Engineer: A phenylalanine juts from a helix beside a strand in our target, a DUF5615 domain-containing protein from Gammaproteobacteria.

The target sequence: MKLLLDENLSPRLPALLGDLYPGSQQVEQAGLRGATDSVVWEYAKSGGYVLVSKDNDFRQRSFQYGAPPKVVWLSVGNGGTSLILRLLRASRDEIEAFVAMPEAALLILSARPSHDANQG

The starting nanobody, numbered sequentially: QVQLVESGGGLVQAGGSLRLSCAASGFNFSVWRMEWYRQAPGKEREGVARISKDGHGTRYADSVKGRFTISRDNAKNTVYLQMNSLKPEDTAVYYCNVLVPVTSDIQALYWGQGTQVTVSA

Predicted complex (target, then binder):
């Protein structure tokens, strides 16, 4: 399964996730710099991507439109790229199962900040 | 496996009534909020009604207030939508959904397959 990572997520993530999520792209790498959420949504839908975002807009769109695309929404607060990387790697089996379920449209991943992150 | 199965849809004349059911399995139904959505042809899905786990907290879309009633039977793992005074504008596929944990850190939103409601003039 391949991910489309929203523009607010690091463009380095596809390369760092290539072993688990081959074919993944970040929105800017897909030629969608500055594109509206509607354009990103349709790109993910037509391209067979799982759309990964931490912004509320794509969570709301999942409720409004359903799948496709399937959406993995990250509830990570101020968490940085290393936290997001760990979360996507640790949740690989859960995301795979979610993608295989026709009835599931939205997966919400909540990260527990590291001890240091909670105090920062 | 979480499953939601809607039933009770059909063809009805304007002013008529239908009662939809959503049978739930594969999760602890009694502790989670349940919702009804609908999708008319060519339109986005819209929220219709929601009900808290204990059945006391209900909310409705403005377009259905006073005509539709959401209820639940936690012993039967079923949520209901009583639809009265139906209008042609209520024509849609009706879906139930639930947001439930997969693990302590992961939640998933599940939808039923939907049931068609058609209201003729």

Analyst: That is target Phe63, which meets binder Tyr37, Leu109 and Trp111, while the binder's CDR3 loop pairs with the strand. All structures and binding changes here are computed, not measured.

Engineer: Binder Tyr110 rests on target Met101 and Ala104. True or false: Tyr110Ser binds less tightly than the parent sequence.

Analyst: True, as predicted. No reliable pose emerges; serine is probably too small to cover that patch.

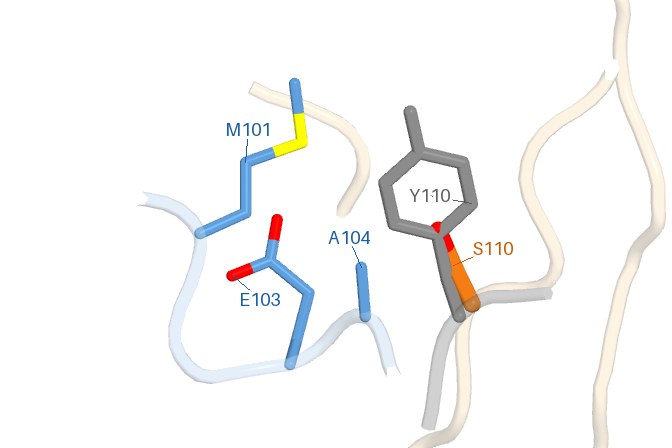
Tyr110Ser by target Met101, Glu103 and Ala104, with the old side chain gray, the new orange and the target blue. Each close-up shows one of several predicted models, with close polar atoms joined by dashes; the text follows the consensus of the predictions, so the two can differ.

Engineer: Next is Ser104Asp+Asp105Asn+Leu109Phe. Ser104 and Asp105 bond to target Arg112, and Leu109 touches target Phe63 and Leu106. Weaker or stronger?

Analyst: Predicted weaker. The pose is uncertain, so no single mutation can be blamed.

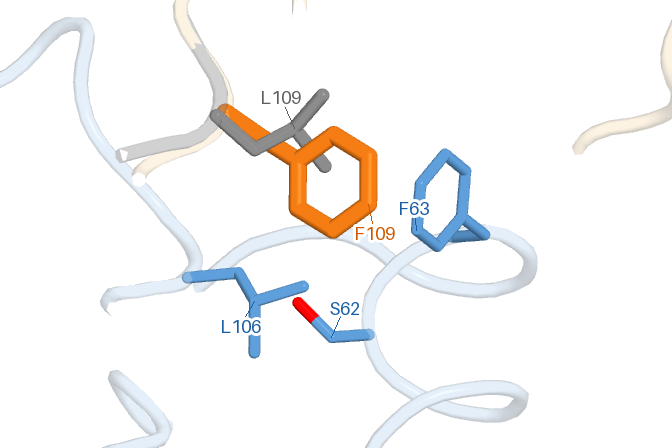
Leu109Phe, overlaid on the earlier pose, by target Ser62, Phe63 and Leu106.

Engineer: Asp105 also pairs its backbone with target Ser110. What does Asp105Pro do to affinity?

Analyst: Lowers it, the model says, leaving no dependable pose. Proline lacks the amide hydrogen that such pairing may need.

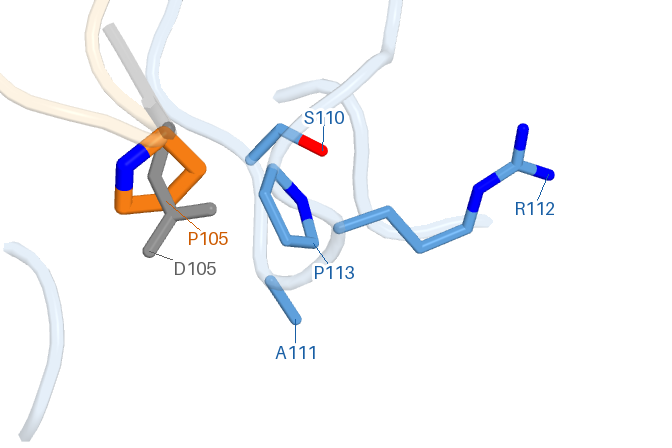
Asp105Pro by target Ser110 through Pro113.

Engineer: Binder Ala108 only grazes target Leu106 and Leu107. Would you expect Ala108Val to help?

Analyst: Yes, it should help greatly. Valine reaches target Phe98, Ala104 and Leu107, probably filling a hydrophobic hollow, and its branched shape suits a strand. It joins the parent sequence.

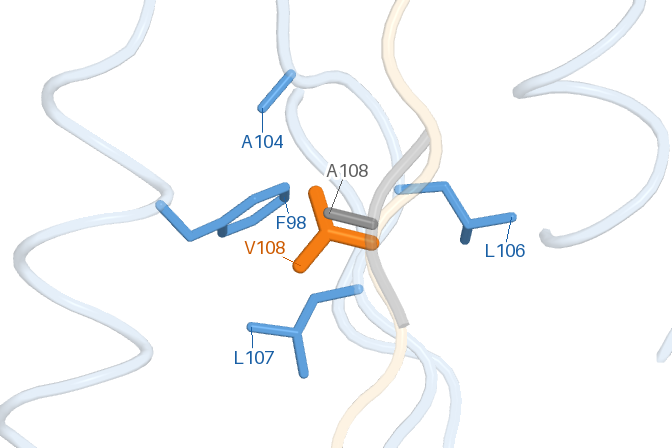
Ala108Val by target Phe98, Ala104 and Leu107.

Engineer: Val48Ala+Val100Ile+Pro101Arg changes three residues without lasting target contacts. What is the expected effect?

Analyst: Enhanced binding is expected, and all three carry forward. Arg101 hydrogen-bonds to target Ser114 and the His115 backbone and lies against Asp116. The other two still make no steady contact, though the credit cannot be separated.

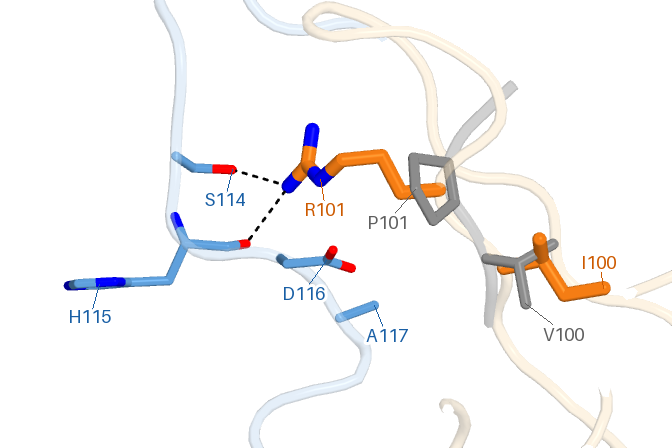
Pro101Arg and Val100Ile by target Ser114 through Ala117.

Engineer: Val31's backbone bonds to target Asn118, Ile106 touches target Glu94, Leu107 and Leu109, and Tyr110 now also covers target Glu103. Is Val31Asp+Ile106Ala+Tyr110Met an improvement?

Analyst: No, predicted binding is about level, so the parent stays. Asp31 and Ala106 lose contact, but methionine covers tyrosine's patch and Asp105 regains a salt bridge to target Arg112, perhaps compensating.

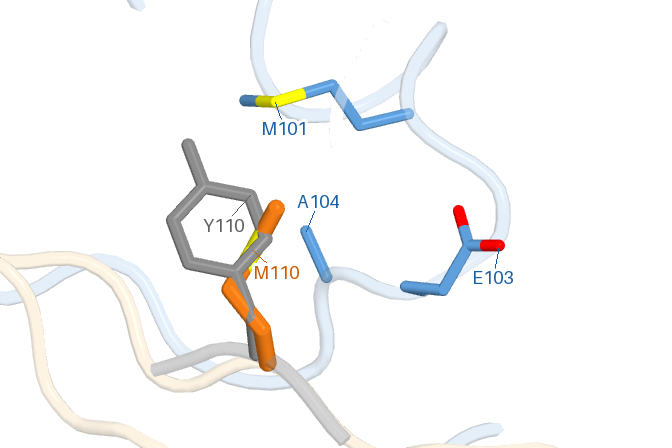
Tyr110Met by target Met101, Glu103 and Ala104.

Engineer: Asn97 brushes target Phe63, while Asp105 and Ile106 line the target strand. True or false: Asn97Gly+Asp105Leu+Ile106Val binds less tightly.

Analyst: True, and by a wide predicted margin. Leu105 gains target Arg112 and Pro113, but Val106 loses target Leu109, and binder Tyr37 leaves Phe63. Glycine might also loosen the base of CDR3.

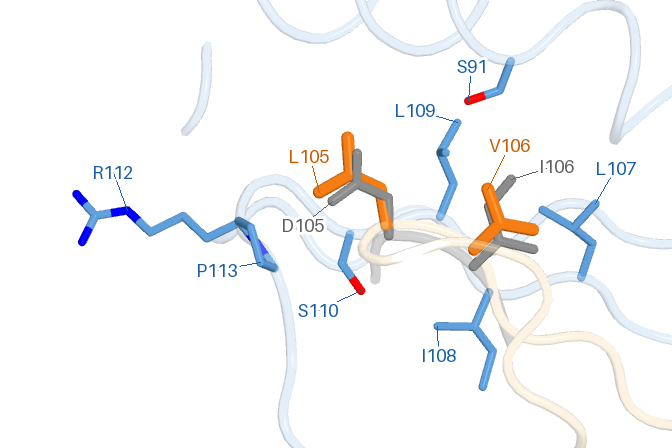
Asp105Leu and Ile106Val by target Leu107, Leu109, Arg112 and Pro113.

Engineer: Val31Ala+Ile106Thr+Val108Ala alters the bond partner of target Asn118 and two residues touching target Leu107. Weaker or stronger?

Analyst: Weaker in the model. Thr106 hydrogen-bonds to target Glu94, but Ala31 loses Asn118 and Ala108 loses Phe98. Undoing the valine gain at 108 is a likely cause.

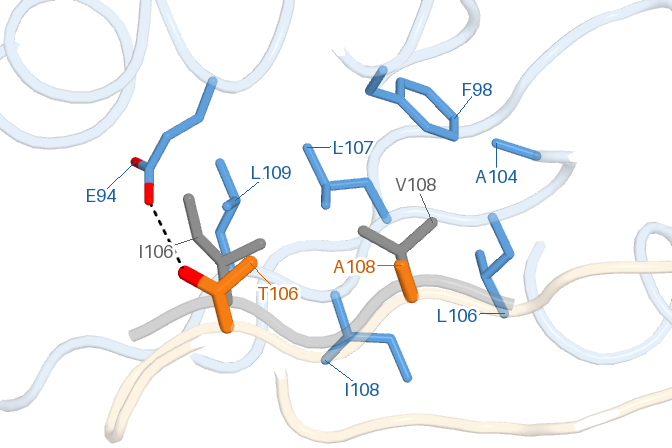
Ile106Thr and Val108Ala by target Glu94, Phe98 and Leu107.

Engineer: Asp105 and Gln107 pair with the backbones of target Ser110 and Ile108, and Val108 touches target Phe98. What does Asp105Asn+Gln107Glu+Val108Ala do to affinity?

Analyst: Predicted affinity falls. Both pairings survive and Asn105 adds a bond to Ser110, so suspicion again rests on the emptied hollow.

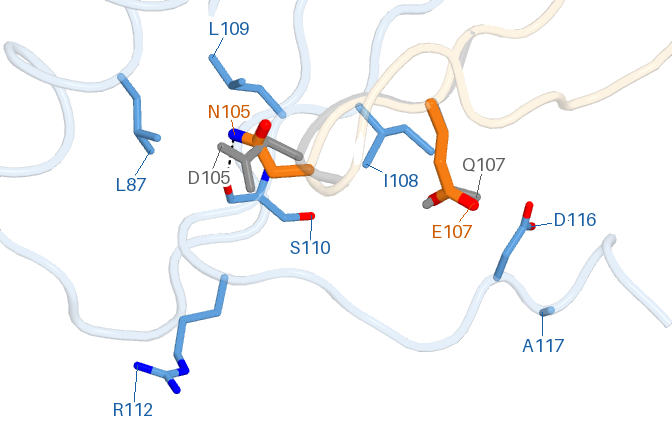
Gln107Glu and Asp105Asn by target Ile108, Ser110 and Arg112.

Engineer: Arg101 holds target Ser114 through Asp116, Asp105 pairs with target Ser110, and Leu109 touches target Phe63 and Leu106. Would you expect Arg101Lys+Asp105Phe+Leu109Met to help?

Analyst: Yes, it should, and this becomes the parent sequence. Lys101 bonds only to the Ser114 backbone, but Phe105 lies across target Ala111, Arg112 and Pro113, and Met109 adds target Ser62 and Ala105. Binder Ser104 also pairs with Ser114. Broader packing plausibly explains the joint gain.

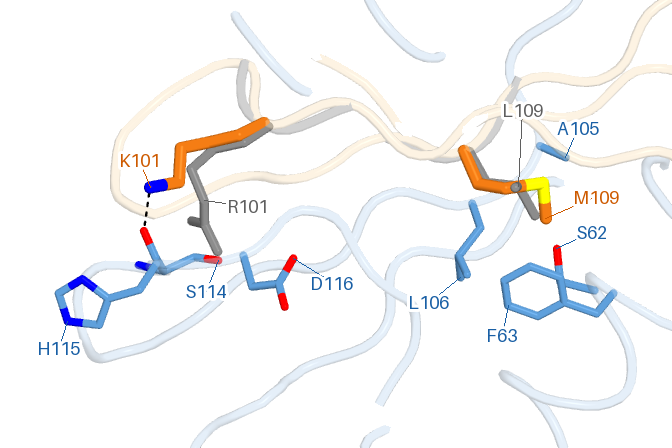
Leu109Met and Arg101Lys by target Ser62, Phe63 and Ser114.

Engineer: Ile100 has no steady contact, Phe105 covers target Ala111 through Pro113, and Tyr110 covers target Met101, Glu103 and Ala104. What is expected of Ile100Leu+Phe105Leu+Tyr110Gln?

Analyst: Sharply diminished binding is expected. Leu105 keeps much of its packing, but Gln110 hardly reaches its patch, and binder Met109 loses a backbone bond to target Ala105. Polar glutamine may be a poor cover there.

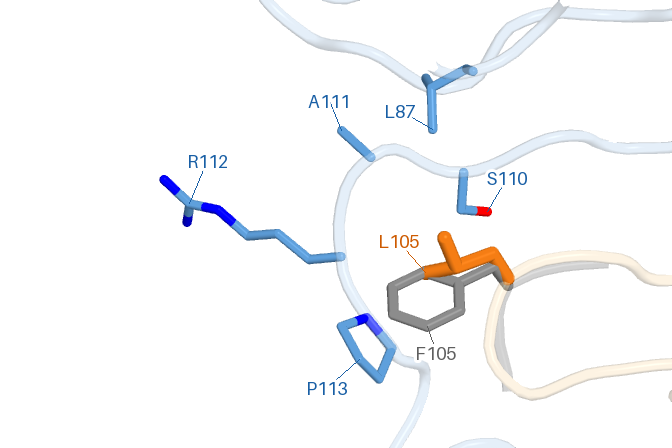
Phe105Leu by target Ser110 through Pro113.

Engineer: Asn97 skims target Phe63, Leu99 leans on target Asn118, and Thr103 has no steady partner. Is Asn97Glu+Leu99His+Thr103Lys an improvement?

Analyst: No, a large predicted regression. Lys103 forms a salt bridge with target Glu94, but His99 loses Asn118, and framework Glu44 and Arg45 lose contacts with target Tyr65 and Gln64. The binder may sit differently.

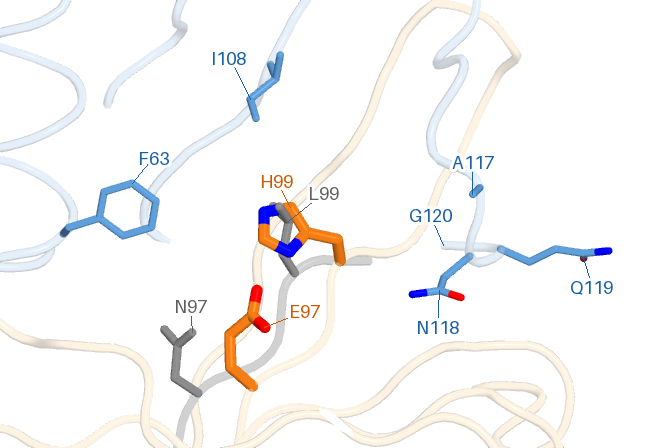
Leu99His and Asn97Glu by target Phe63, Ile108 and Asn118.

Engineer: Tyr110 spans target Met101, Glu103 and Ala104. True or false: Tyr110Arg binds less tightly.

Analyst: True, far less tightly by prediction. Arginine makes a salt bridge with Glu103 but gives up Ala104, and the same framework contacts go. Nonpolar coverage appears to matter more than charge pairing.

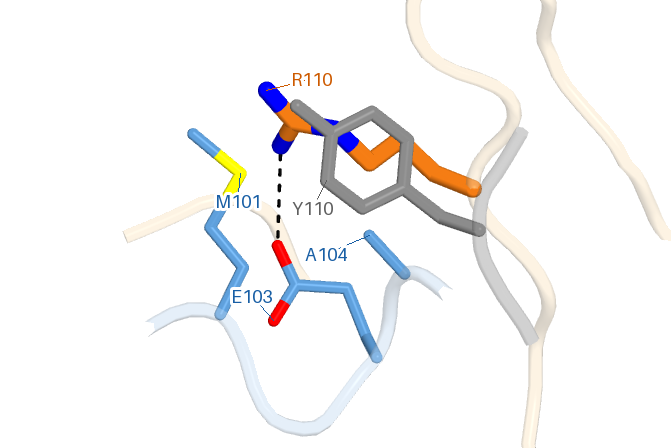
Tyr110Arg by target Met101, Glu103 and Ala104.

Engineer: Met109 touches target Ser62, Phe63, Ala105 and Leu106. Weaker or stronger with Met109Trp?

Analyst: Predicted weaker. Tryptophan keeps the backbone bonds but no longer packs against Ser62 or Ala105. A rigid ring probably fits less well than a flexible chain.

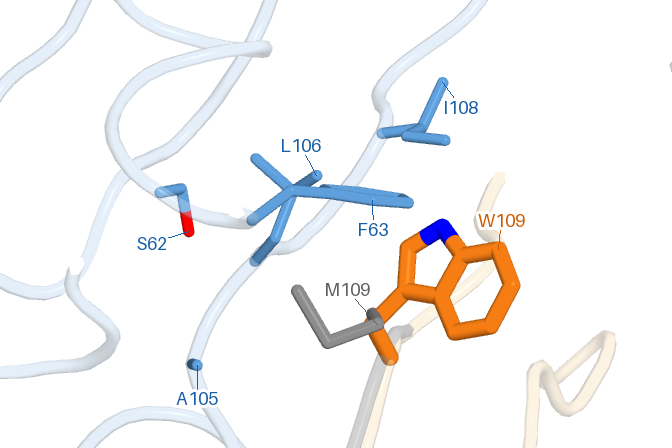
Met109Trp by target Ser62, Phe63, Ala105 and Leu106.

Engineer: Leu99 rests against target Asn118. What does Leu99Asn do to affinity?

Analyst: Lowers it steeply in the prediction. Asparagine scarcely meets target Ala117 and Asn118, and framework contacts with target Gln64 and Tyr65 are lost. The small local change hardly explains this; leucine may support the loop's shape.

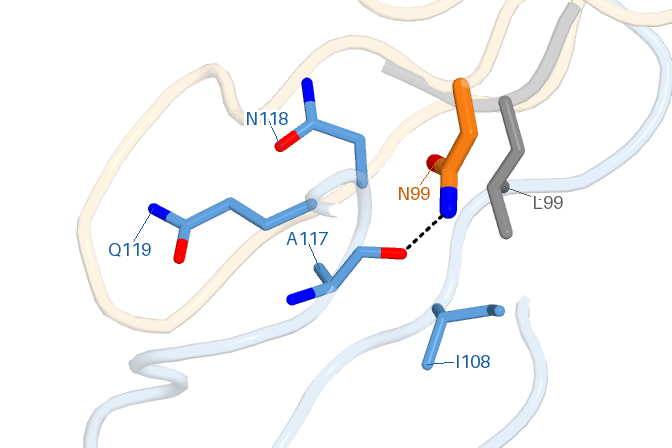
Leu99Asn by target Ile108, Ala117 and Asn118.

Engineer: Leu99 meets target Asn118, Ile106 meets target Glu94, Leu107 and Leu109, and Met109 meets target Ser62 and Phe63. Would you expect Leu99Val+Ile106Arg+Met109Tyr to help?

Analyst: No, it should hinder binding severely. Arg106 bonds to target Ser91 and Glu94, but it and binder Val108 both lose Leu107. Val99 only grazes Asn118, and Tyr109 loses Ser62. The polar gains seem not to repay the lost packing.

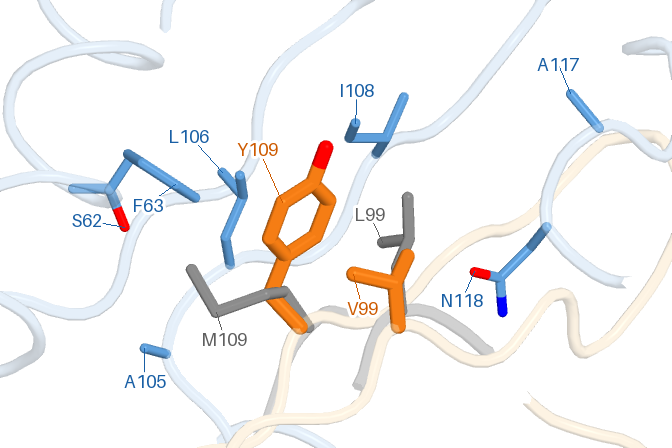
Met109Tyr and Leu99Val by target Ser62, Phe63 and Asn118.

Engineer: Lys101 bonds to target Ser114, Phe105 covers target Ala111 through Pro113, and Met109 adjoins target Phe63. What is expected of Lys101Arg+Phe105Gly+Met109Tyr?

Analyst: Much weaker binding is expected, with no trustworthy pose. Arginine was tolerated earlier, so a floppy glycine and another ring at 109 are likelier causes.

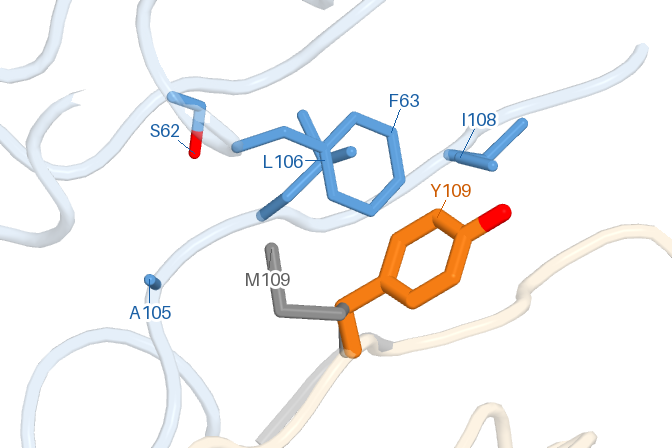
Met109Tyr by target Ser62, Phe63 and Leu106.

Engineer: Does Lys101Arg+Phe105Asn+Met109Leu, at those same three contact points, improve binding?

Analyst: No, it is predicted to be about equal, and the parent stays. Arg101 makes a salt bridge with target Asp116 and Asn105 adds a bond to target Ser110, perhaps offsetting reduced packing at 105 and 109.

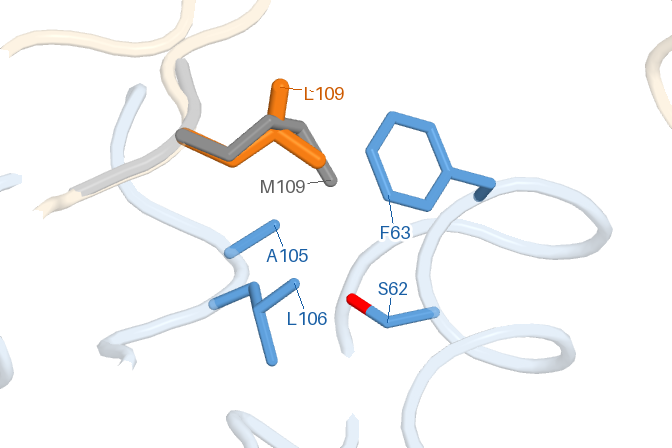
Met109Leu by target Ser62, Phe63, Ala105 and Leu106.

Engineer: Which design is best overall?

Analyst: The one carrying Val48Ala+Val100Ile+Pro101Lys+Asp105Phe+Ala108Val+Leu109Met. It has a confident modelled interface and is predicted to bind far better than the start.

Its sequence: QVQLVESGGGLVQAGGSLRLSCAASGFNFSVWRMEWYRQAPGKEREGAARISKDGHGTRYADSVKGRFTISRDNAKNTVYLQMNSLKPEDTAVYYCNVLIKVTSFIQVMYWGQGTQVTVSA

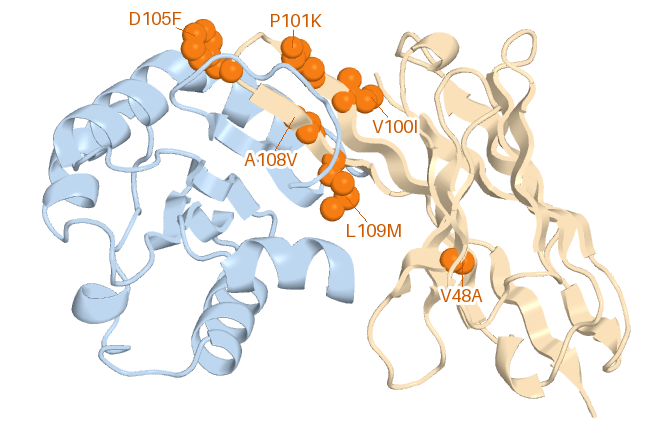
The final complex, target pale blue and binder pale orange, with mutated side chains as orange spheres.

Engineer: What does this target want from a binder?

Analyst: The predictions favor a CDR3 that pairs its backbone along target Ala105 through Ser110, with framework residues against target Phe63, Gln64 and Tyr65. The clearest gain is binder Val108 against target Phe98 and Leu107. They also favor leucine at binder 99, methionine or leucine at 109, and tyrosine, or possibly methionine, at 110. Lysine or arginine suits 101, phenylalanine or asparagine can serve at 105, and isoleucine packs well at 106, though alanine is tolerated in one candidate.

They disfavor proline and probably glycine at 105, aromatic rings at 109, and serine or arginine at 110. New salt bridges to target Glu94 or Glu103 rescue no candidate that gives up packing.